The starting design, a 125-residue nanobody, lay across a largely helical surface of isoform 2 of sorcin, a calcium-binding protein. All structures and binding effects described here were predicted by computation, and none was measured.

Target sequence: MQYGGAPGGPAFPGQTQDPLYGYFAAVAGQDGQIDADELQRCLTQSGIAGGYKPFNLETCRLMVSMLDRDMSGTMGFNEFKELWAVLNGWRQHFISFDSDRSGTVDPQELQKALTTMGFRLSPQTVNSVAKRYSTSGKITFDDYIACCVKLRALTDSFRRRDSGQQGVVNFSYDDFIQCVMTV

Starting nanobody: QVQLVETGGGLVQAGGSLRLSCAASGRTFSIYAMAWFRQAPGTEREFVALIEEFRSTYYADSVKGRFVISRDNDKNMAYLQMNSLKSEDTAIYYCGAAPGVPIRISDYEKLAYYWGQGTQVTVSS

In silico complex, binder last:
Amino acid sequence: MQYGGAPGGPAFPGQTQDPLYGYFAAVAGQDGQIDADELQRCLTQSGIAGGYKPFNLETCRLMVSMLDRDMSGTMGFNEFKELWAVLNGWRQHFISFDSDRSGTVDPQELQKALTTMGFRLSPQTVNSVAKRYSTSGKITFDDYIACCVKLRALTDSFRRRDSGQQGVVNFSYDDFIQCVMTV
Amino acid sequence: QVQLVETGGGLVQAGGSLRLSCAASGRTFSIYAMAWFRQAPGTEREFVALIEEFRSTYYADSVKGRFVISRDNDKNMAYLQMNSLKSEDTAIYYCGAAPGVPIRISDYEKLAYYWGQGTQVTVSS
């Protein structure tokens, strides 16, 4: 796994014919790693969200954090490929609920999408989430990604504290703040 | 839209090892949590191991430290490395795929959309 620009040498080990490498290499530093700002540029340039607005940076920070095994604040190409595969799959899933192909879903469609992804949330909870992640009552794909990444991160944090797998955790105030503010 | 085929089962002596493979076909493999369940005759299907799309893993207590689940999204494969096998591990092992993020692992079986046909593992003394 390597970046472009190696002087006079053979192709880097792990370099592939993967079309994604171009997006990654354009922003990666000499060490073949990208941080959240570079990931944002990479995803924005790829067009995965379907728009030209910058991809959500806080979402990129969460995605780096979820894949960053050594806590370096960066990811390499293999982690980027894994993330891309997940995001592209979520895009295809989102499109299946966008019945009028407007590029957006409504809160009812969001509830259905989240349920099929395994999030077991009441209609009241889904409505609150949809309001938080909507623009003018609609949820774009970029909003959907931000919502899914946040829910995934919170679910992971909840599960780490739910050692008995009961679906219920008693939080002290400090534990609760740590759980929600570090994601 | 995932079809799953398990391979790698067979007869093995107690203390031995086997590696099960689950080959997936179709799009969007990467968004599914992948799991192994097993069923011995006369028993209910039992959770063995799960690996989420971002590679967090979970194991049944009966296999912790002996079994390792992994995945390769480039090849659309999930694997179960089974070491230190015991006669109690004899069962048909099923690979499953579900949209990934159950709060409780016990809910995975209810959420799994796709199952393979199973592969027999027999551990003899």

Residues are numbered sequentially along each chain, without an antibody numbering scheme. In CDR2, the nanobody's Phe54 nestled among sorcin's Met66, Leu67, Leu83, Val86 and Trp90, while nearby charged residues formed salt bridges. CDR1 rested on target Ala85 to Trp90, and CDR3 reached from target Thr116 to Gln166.

## Design 1: I31G, P99A, I105T

The binder's Ile31 had touched sorcin's Gly89 and Trp90, Pro99 its Thr116 and Met117, and Ile105 its Gln165. There was reason to expect binding neither stronger nor weaker. Gly31 only grazed the target and Ala99 kept just Met117, but Thr105 packed against and hydrogen-bonded to Gln165, perhaps compensating. The starting design remained the current lead.

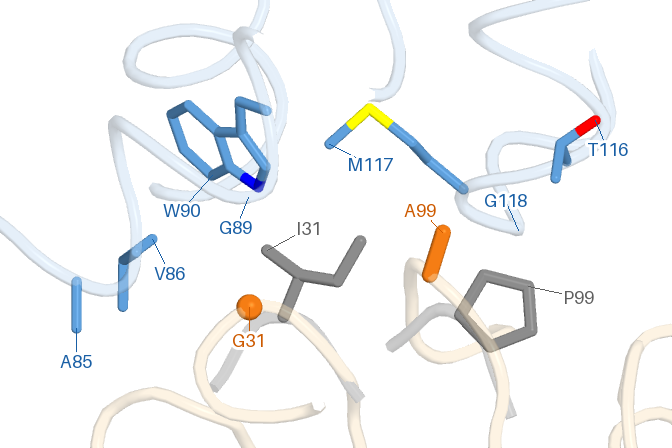
I31G and P99A near target Trp90 and Met117, with old side chains gray, new ones orange and target residues blue. Throughout, dashed lines are the polar contacts of just the one model drawn; a bond that most other predictions lack is treated as absent in the text.

## Design 2: S30M, E52Y, Y58W

Ser30 had hydrogen-bonded to sorcin's Ala85, Glu52 had paired with its Arg152 and Arg159, and Tyr58 had also bonded to Arg159. Predicted affinity sank below the current lead's. No reliable pose emerged; trading polar partners for bulkier groups may have been responsible.

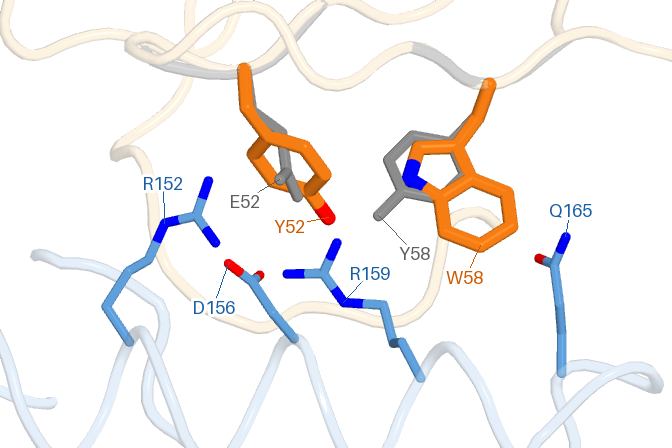
E52Y and Y58W, overlaid on the earlier pose, near target Arg152 and Arg159.

## Design 3: E52D, E53L

Both glutamates had formed salt bridges with sorcin's Arg152. Their replacement was expected to weaken the complex. The model could not place this variant confidently. With one acid shortened and the other removed, Arg152 may have lacked a partner.

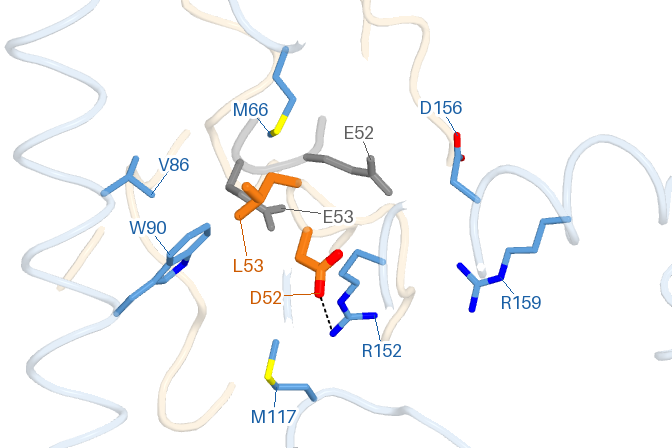
E52D and E53L near target Val86 and Arg152.

## Design 4: E53V, I103V

Glu53 had contacted sorcin's Val86 and Arg152, and Ile103 its Phe158. The prediction was enhanced binding, and this design became the current lead. Val53 gave up the salt bridge but stayed against Val86, while Val103 touched target Thr155 as well as Phe158. The binder's Pro99 and Val101 gained backbone hydrogen bonds to target Arg152 and Arg159, respectively. The compact valines may have let the loops settle, though their contributions could not be separated.

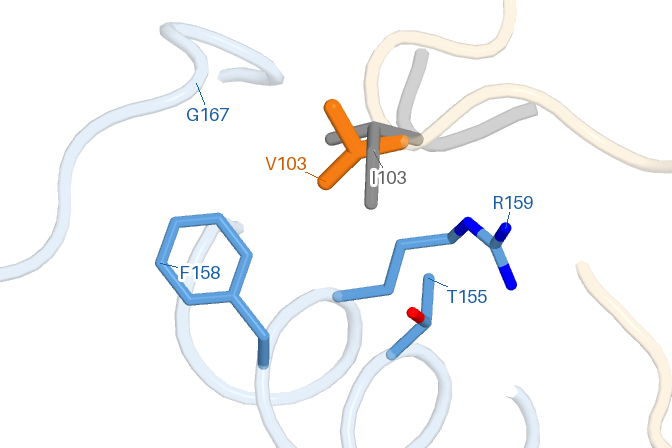
I103V near target Thr155 and Phe158.

## Design 5: M34I, V101Y

Met34 had made no steady target contact, whereas Val101 had packed against sorcin's Arg159 and bonded to it through the backbone. There was reason to expect much weaker binding. Without a dependable pose, no contacts were available to explain why.

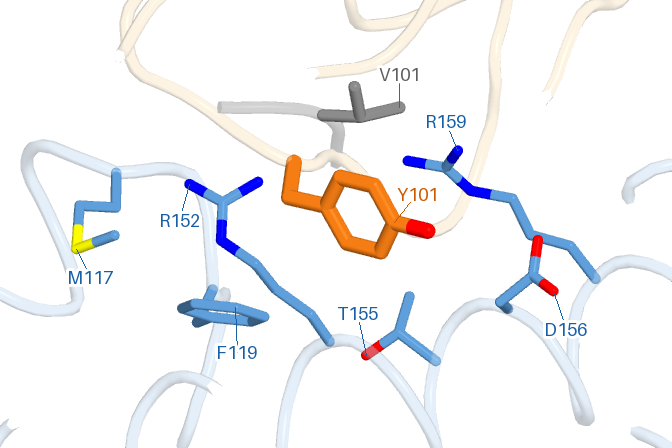
V101Y near target Phe119, Arg152 and Arg159.

## Design 6: V101Y, D107E

Val101, sorcin Arg159's neighbor, was now replaced together with Asp107, which had no steady contact. Modelled affinity fell below the current lead's. Tyr101 packed against target Phe119 and Arg152 and hydrogen-bonded to the latter, while Glu107 stayed unengaged. Hydrogen bonds to target Arg159 disappeared, including that from the binder's Tyr58, possibly outweighing the gain.

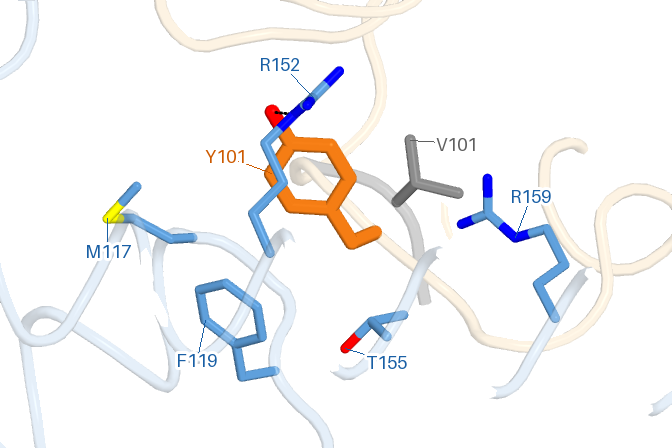
V101Y near target Phe119 and Arg152.

## Design 7: Y58F, P102E

Tyr58 had hydrogen-bonded to sorcin's Asp156 and Arg159, and Pro102's backbone to Arg159. These replacements were expected to weaken the complex. Glu102 kept the backbone bond, but Phe58, lacking a hydroxyl, lost steady contact, and the binder's Val101 lost its bond to Arg159. A thinner polar network was a plausible cause.

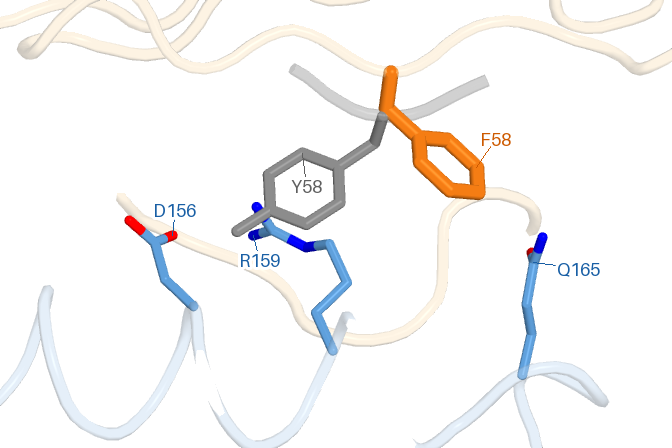
Y58F near target Asp156 and Arg159.

## Design 8: V53P, V101Y, D107E

Val53 had rested on sorcin's Val86 and Val101 on its Arg159, while Asp107 was unengaged. The prediction was sharply reduced binding. Pro53 still touched Val86, Tyr101 met target Met117, Phe119 and Arg152, and Glu107 brushed target Arg120. Only V53P distinguished this from design 6, suggesting that proline strained CDR2.

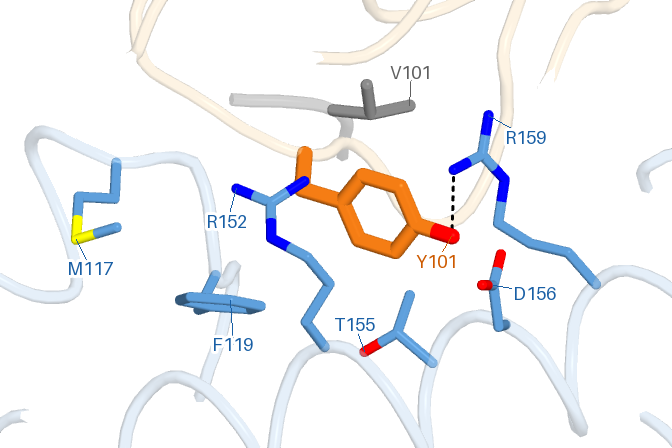
V101Y near target Met117, Phe119 and Arg152.

## Design 9: P102D, I105Q

Pro102 and Ile105 had made backbone hydrogen bonds to sorcin's Arg159 and Gln165, respectively, and Ile105 had packed against both. There was reason to expect far weaker binding. The pose was uncertain; losing a rigid proline and a nonpolar side chain together might have loosened CDR3.

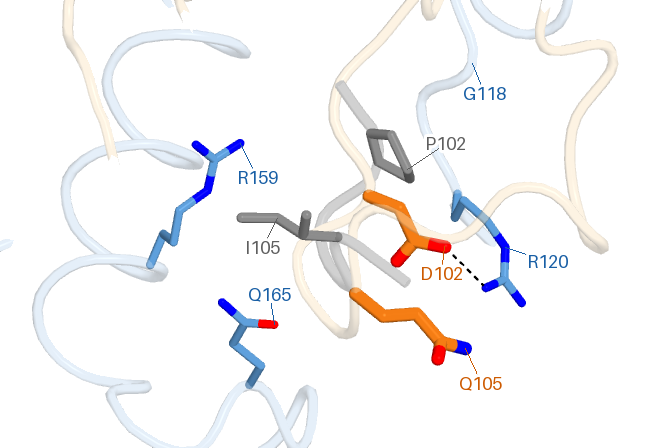
P102D and I105Q near target Arg159 and Gln165.

## Design 10: G100R, R104Y, L111P

Gly100 had grazed sorcin's Met117 and Arg152, Arg104 had lain against its Gln166 and Gly167, and Leu111 against its Gly118. Predicted affinity dropped far below the current lead's, with no trustworthy pose. Removing a glycine and introducing a proline could each have altered the loop's shape.

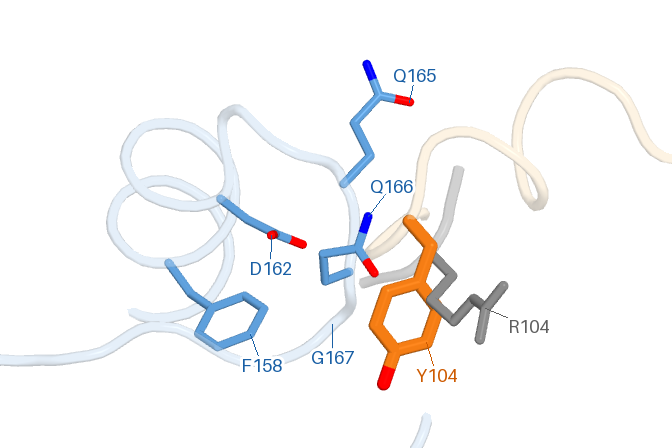
R104Y near target Gln166 and Gly167.

## Design 11: R55G, S56F, V101F

Arg55 had paired with sorcin's Glu82, Ser56 had bonded to its Asp156, and Val101 had contacted its Arg159. The replacements were expected to weaken the complex greatly. No convincing placement was found, perhaps because two polar attachments were removed at once.

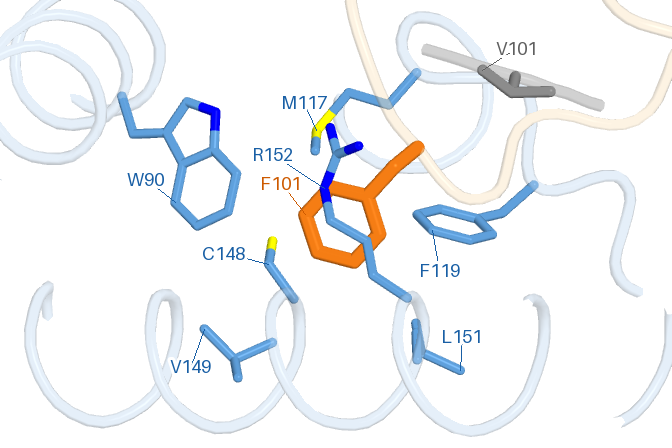
V101F, overlaid on the earlier pose, near target Trp90, Phe119 and Arg152.

## Design 12: E52D, P99R

Glu52's side chain and Pro99's backbone had both held sorcin's Arg152. The prediction was greatly reduced binding, and the pose was unresolved. Aspartate may have been too short, as suspected in design 3, and the new arginine may have repelled Arg152.

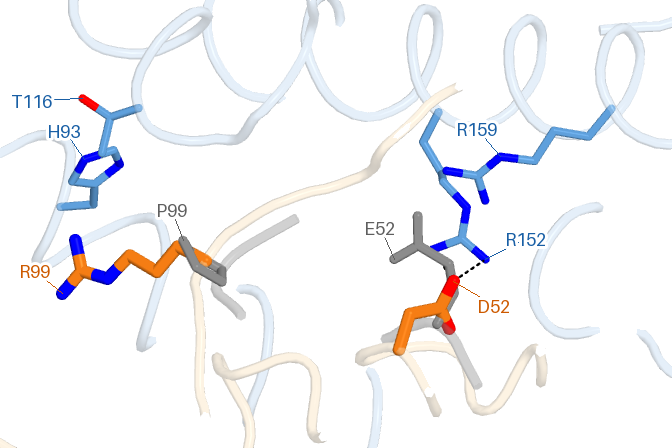
E52D and P99R near target Thr116 and Arg152.

## Design 13: S56R, V101W, V103D

Ser56 had bonded to sorcin's Asp156, Val101 had touched its Arg159, and Val103 its Thr155 and Phe158. There was reason to expect weaker binding. The nanobody shifted, with Trp101 among target Trp90, Met117, Phe119, Cys148 and Arg152. Asp103 paired with target Arg120 and Arg56 with Asp156, although Arg56 also approached the like-charged Arg152. The binder's Tyr58 lost both hydrogen bonds, so the new contacts apparently failed to repay the displaced ones.

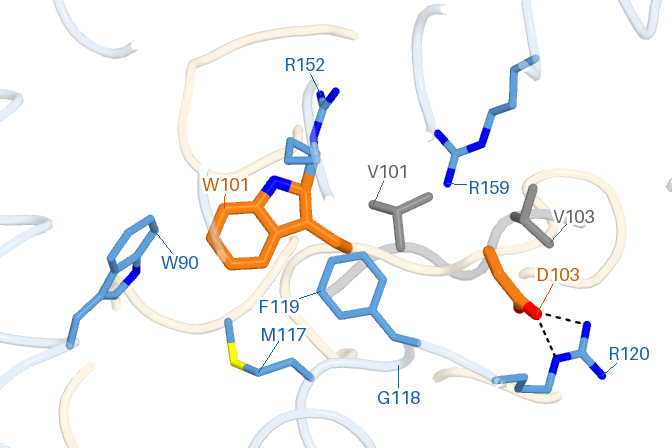
V101W and V103D near target Trp90, Phe119 and Arg120.

## Design 14: F54W, S56Y, Y58L

Phe54 had occupied sorcin's hydrophobic pocket, while Ser56 and Tyr58 bonded to its Asp156. Computed affinity sank far below the current lead's. No pose was credible; tryptophan may have crowded the pocket as the polar network was disrupted.

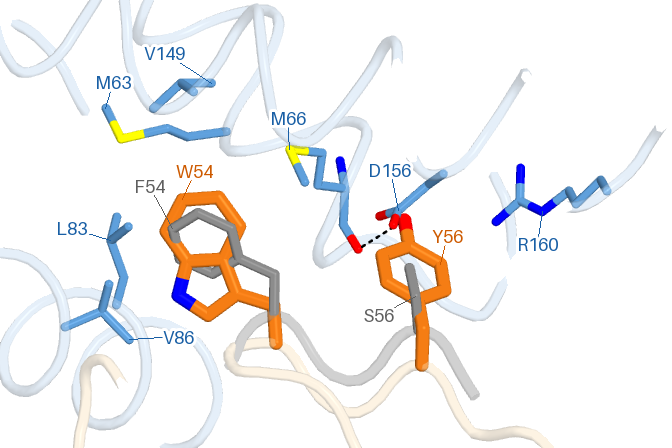
F54W and S56Y near target Met66, Leu83 and Asp156.

## Design 15: S30K, F54M, Y58K

Ser30 had bonded to sorcin's Ala85, Phe54 had filled the pocket, and Tyr58 had bridged target Asp156 and Arg159. A much weaker complex was expected, and its geometry remained uncertain. Methionine may have filled the pocket poorly, and Lys58 may have repelled Arg159.

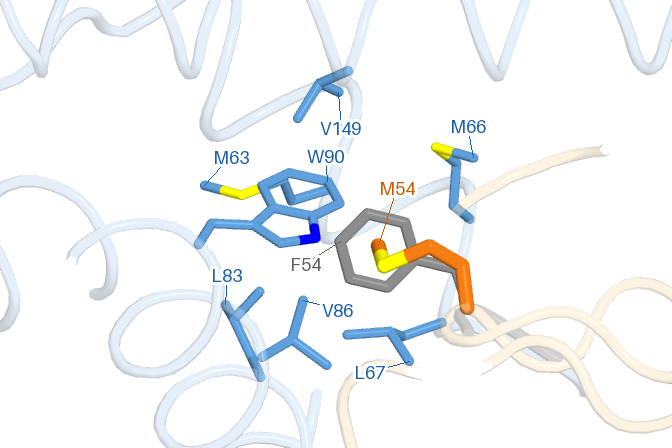
F54M, overlaid on the earlier pose, near target Met66, Leu83 and Trp90.

## Design 16: M34I, V101Y, A112D

Of these three residues, only Val101 had steadily touched sorcin, at Arg159. The prediction was greatly enhanced binding, making this the current lead. Tyr101 packed against target Phe119, Arg152, Thr155, Asp156 and Arg159, and hydrogen-bonded to Asp156 as the binder's Tyr58 let go of it. The binder's Gly100 gained a backbone bond to target Met117, and Tyr108 a bond to Arg159.

Neither Ile34 nor Asp112 made steady contact, yet only A112D separated this design from design 5. It may have helped indirectly, through loop shape or overall charge; the contacts did not reveal how.

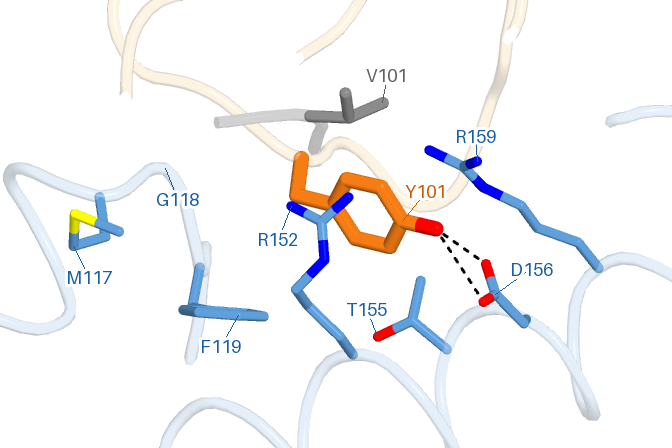
V101Y near target Phe119, Asp156 and Arg159.

## Design 17: G100V, R104S

Gly100 had bonded to the backbone of sorcin's Met117, and Arg104 had stretched along its Gln165 to Gly167. There was reason to expect much weaker binding. No firm pose emerged; valine may have hindered the close backbone approach, while serine offered little packing surface.

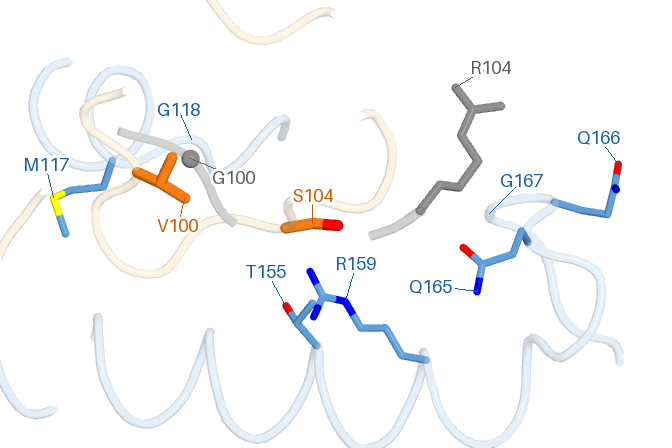
G100V and R104S, overlaid on the earlier pose, near target Met117 and Gln166.

## What sorcin favored

Design 16 was the best overall, carrying M34I, E53V, V101Y, I103V and A112D. It was predicted to bind far better than the start, with moderate confidence in its interface.

Final nanobody: QVQLVETGGGLVQAGGSLRLSCAASGRTFSIYAIAWFRQAPGTEREFVALIEVFRSTYYADSVKGRFVISRDNDKNMAYLQMNSLKSEDTAIYYCGAAPGYPVRISDYEKLDYYWGQGTQVTVSS

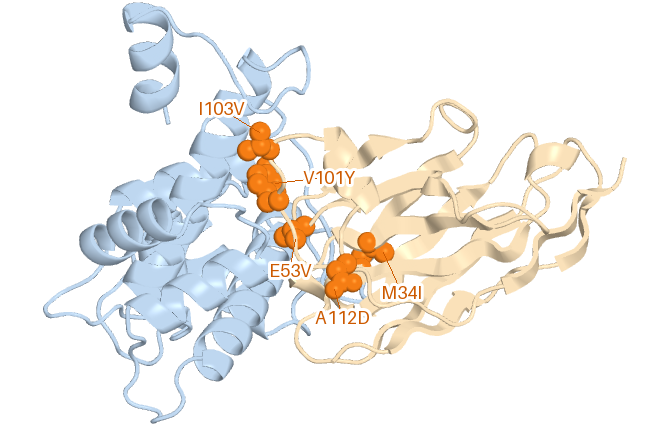
The final complex, with sorcin pale blue, the nanobody pale orange and side chains differing from the start as orange spheres.

The predictions favored keeping the binder's Phe54 in the hydrophobic pocket, flanked by Glu52 paired with target Arg152 and Arg55 with target Glu82. Ser30 and Asp74 added polar attachments at target Ala85 and Lys81. Compact valines suited binder positions 53 and 103.

In CDR3, they favored Gly100 against target Met117, Pro102 and Ile105 making backbone bonds, and Arg104's long side chain along target Gln165 to Gly167. Tyr101 offered broad packing and a hydrogen bond to target Asp156, but succeeded only alongside Ile34 and Asp112.

The changes to avoid were proline at binder position 53 and, more tentatively, shortening Glu52, replacing Phe54, enlarging Gly100 or stripping hydrogen bonds from target Arg159. Because replacements always came in groups, these were lessons about combinations more than rules for single residues.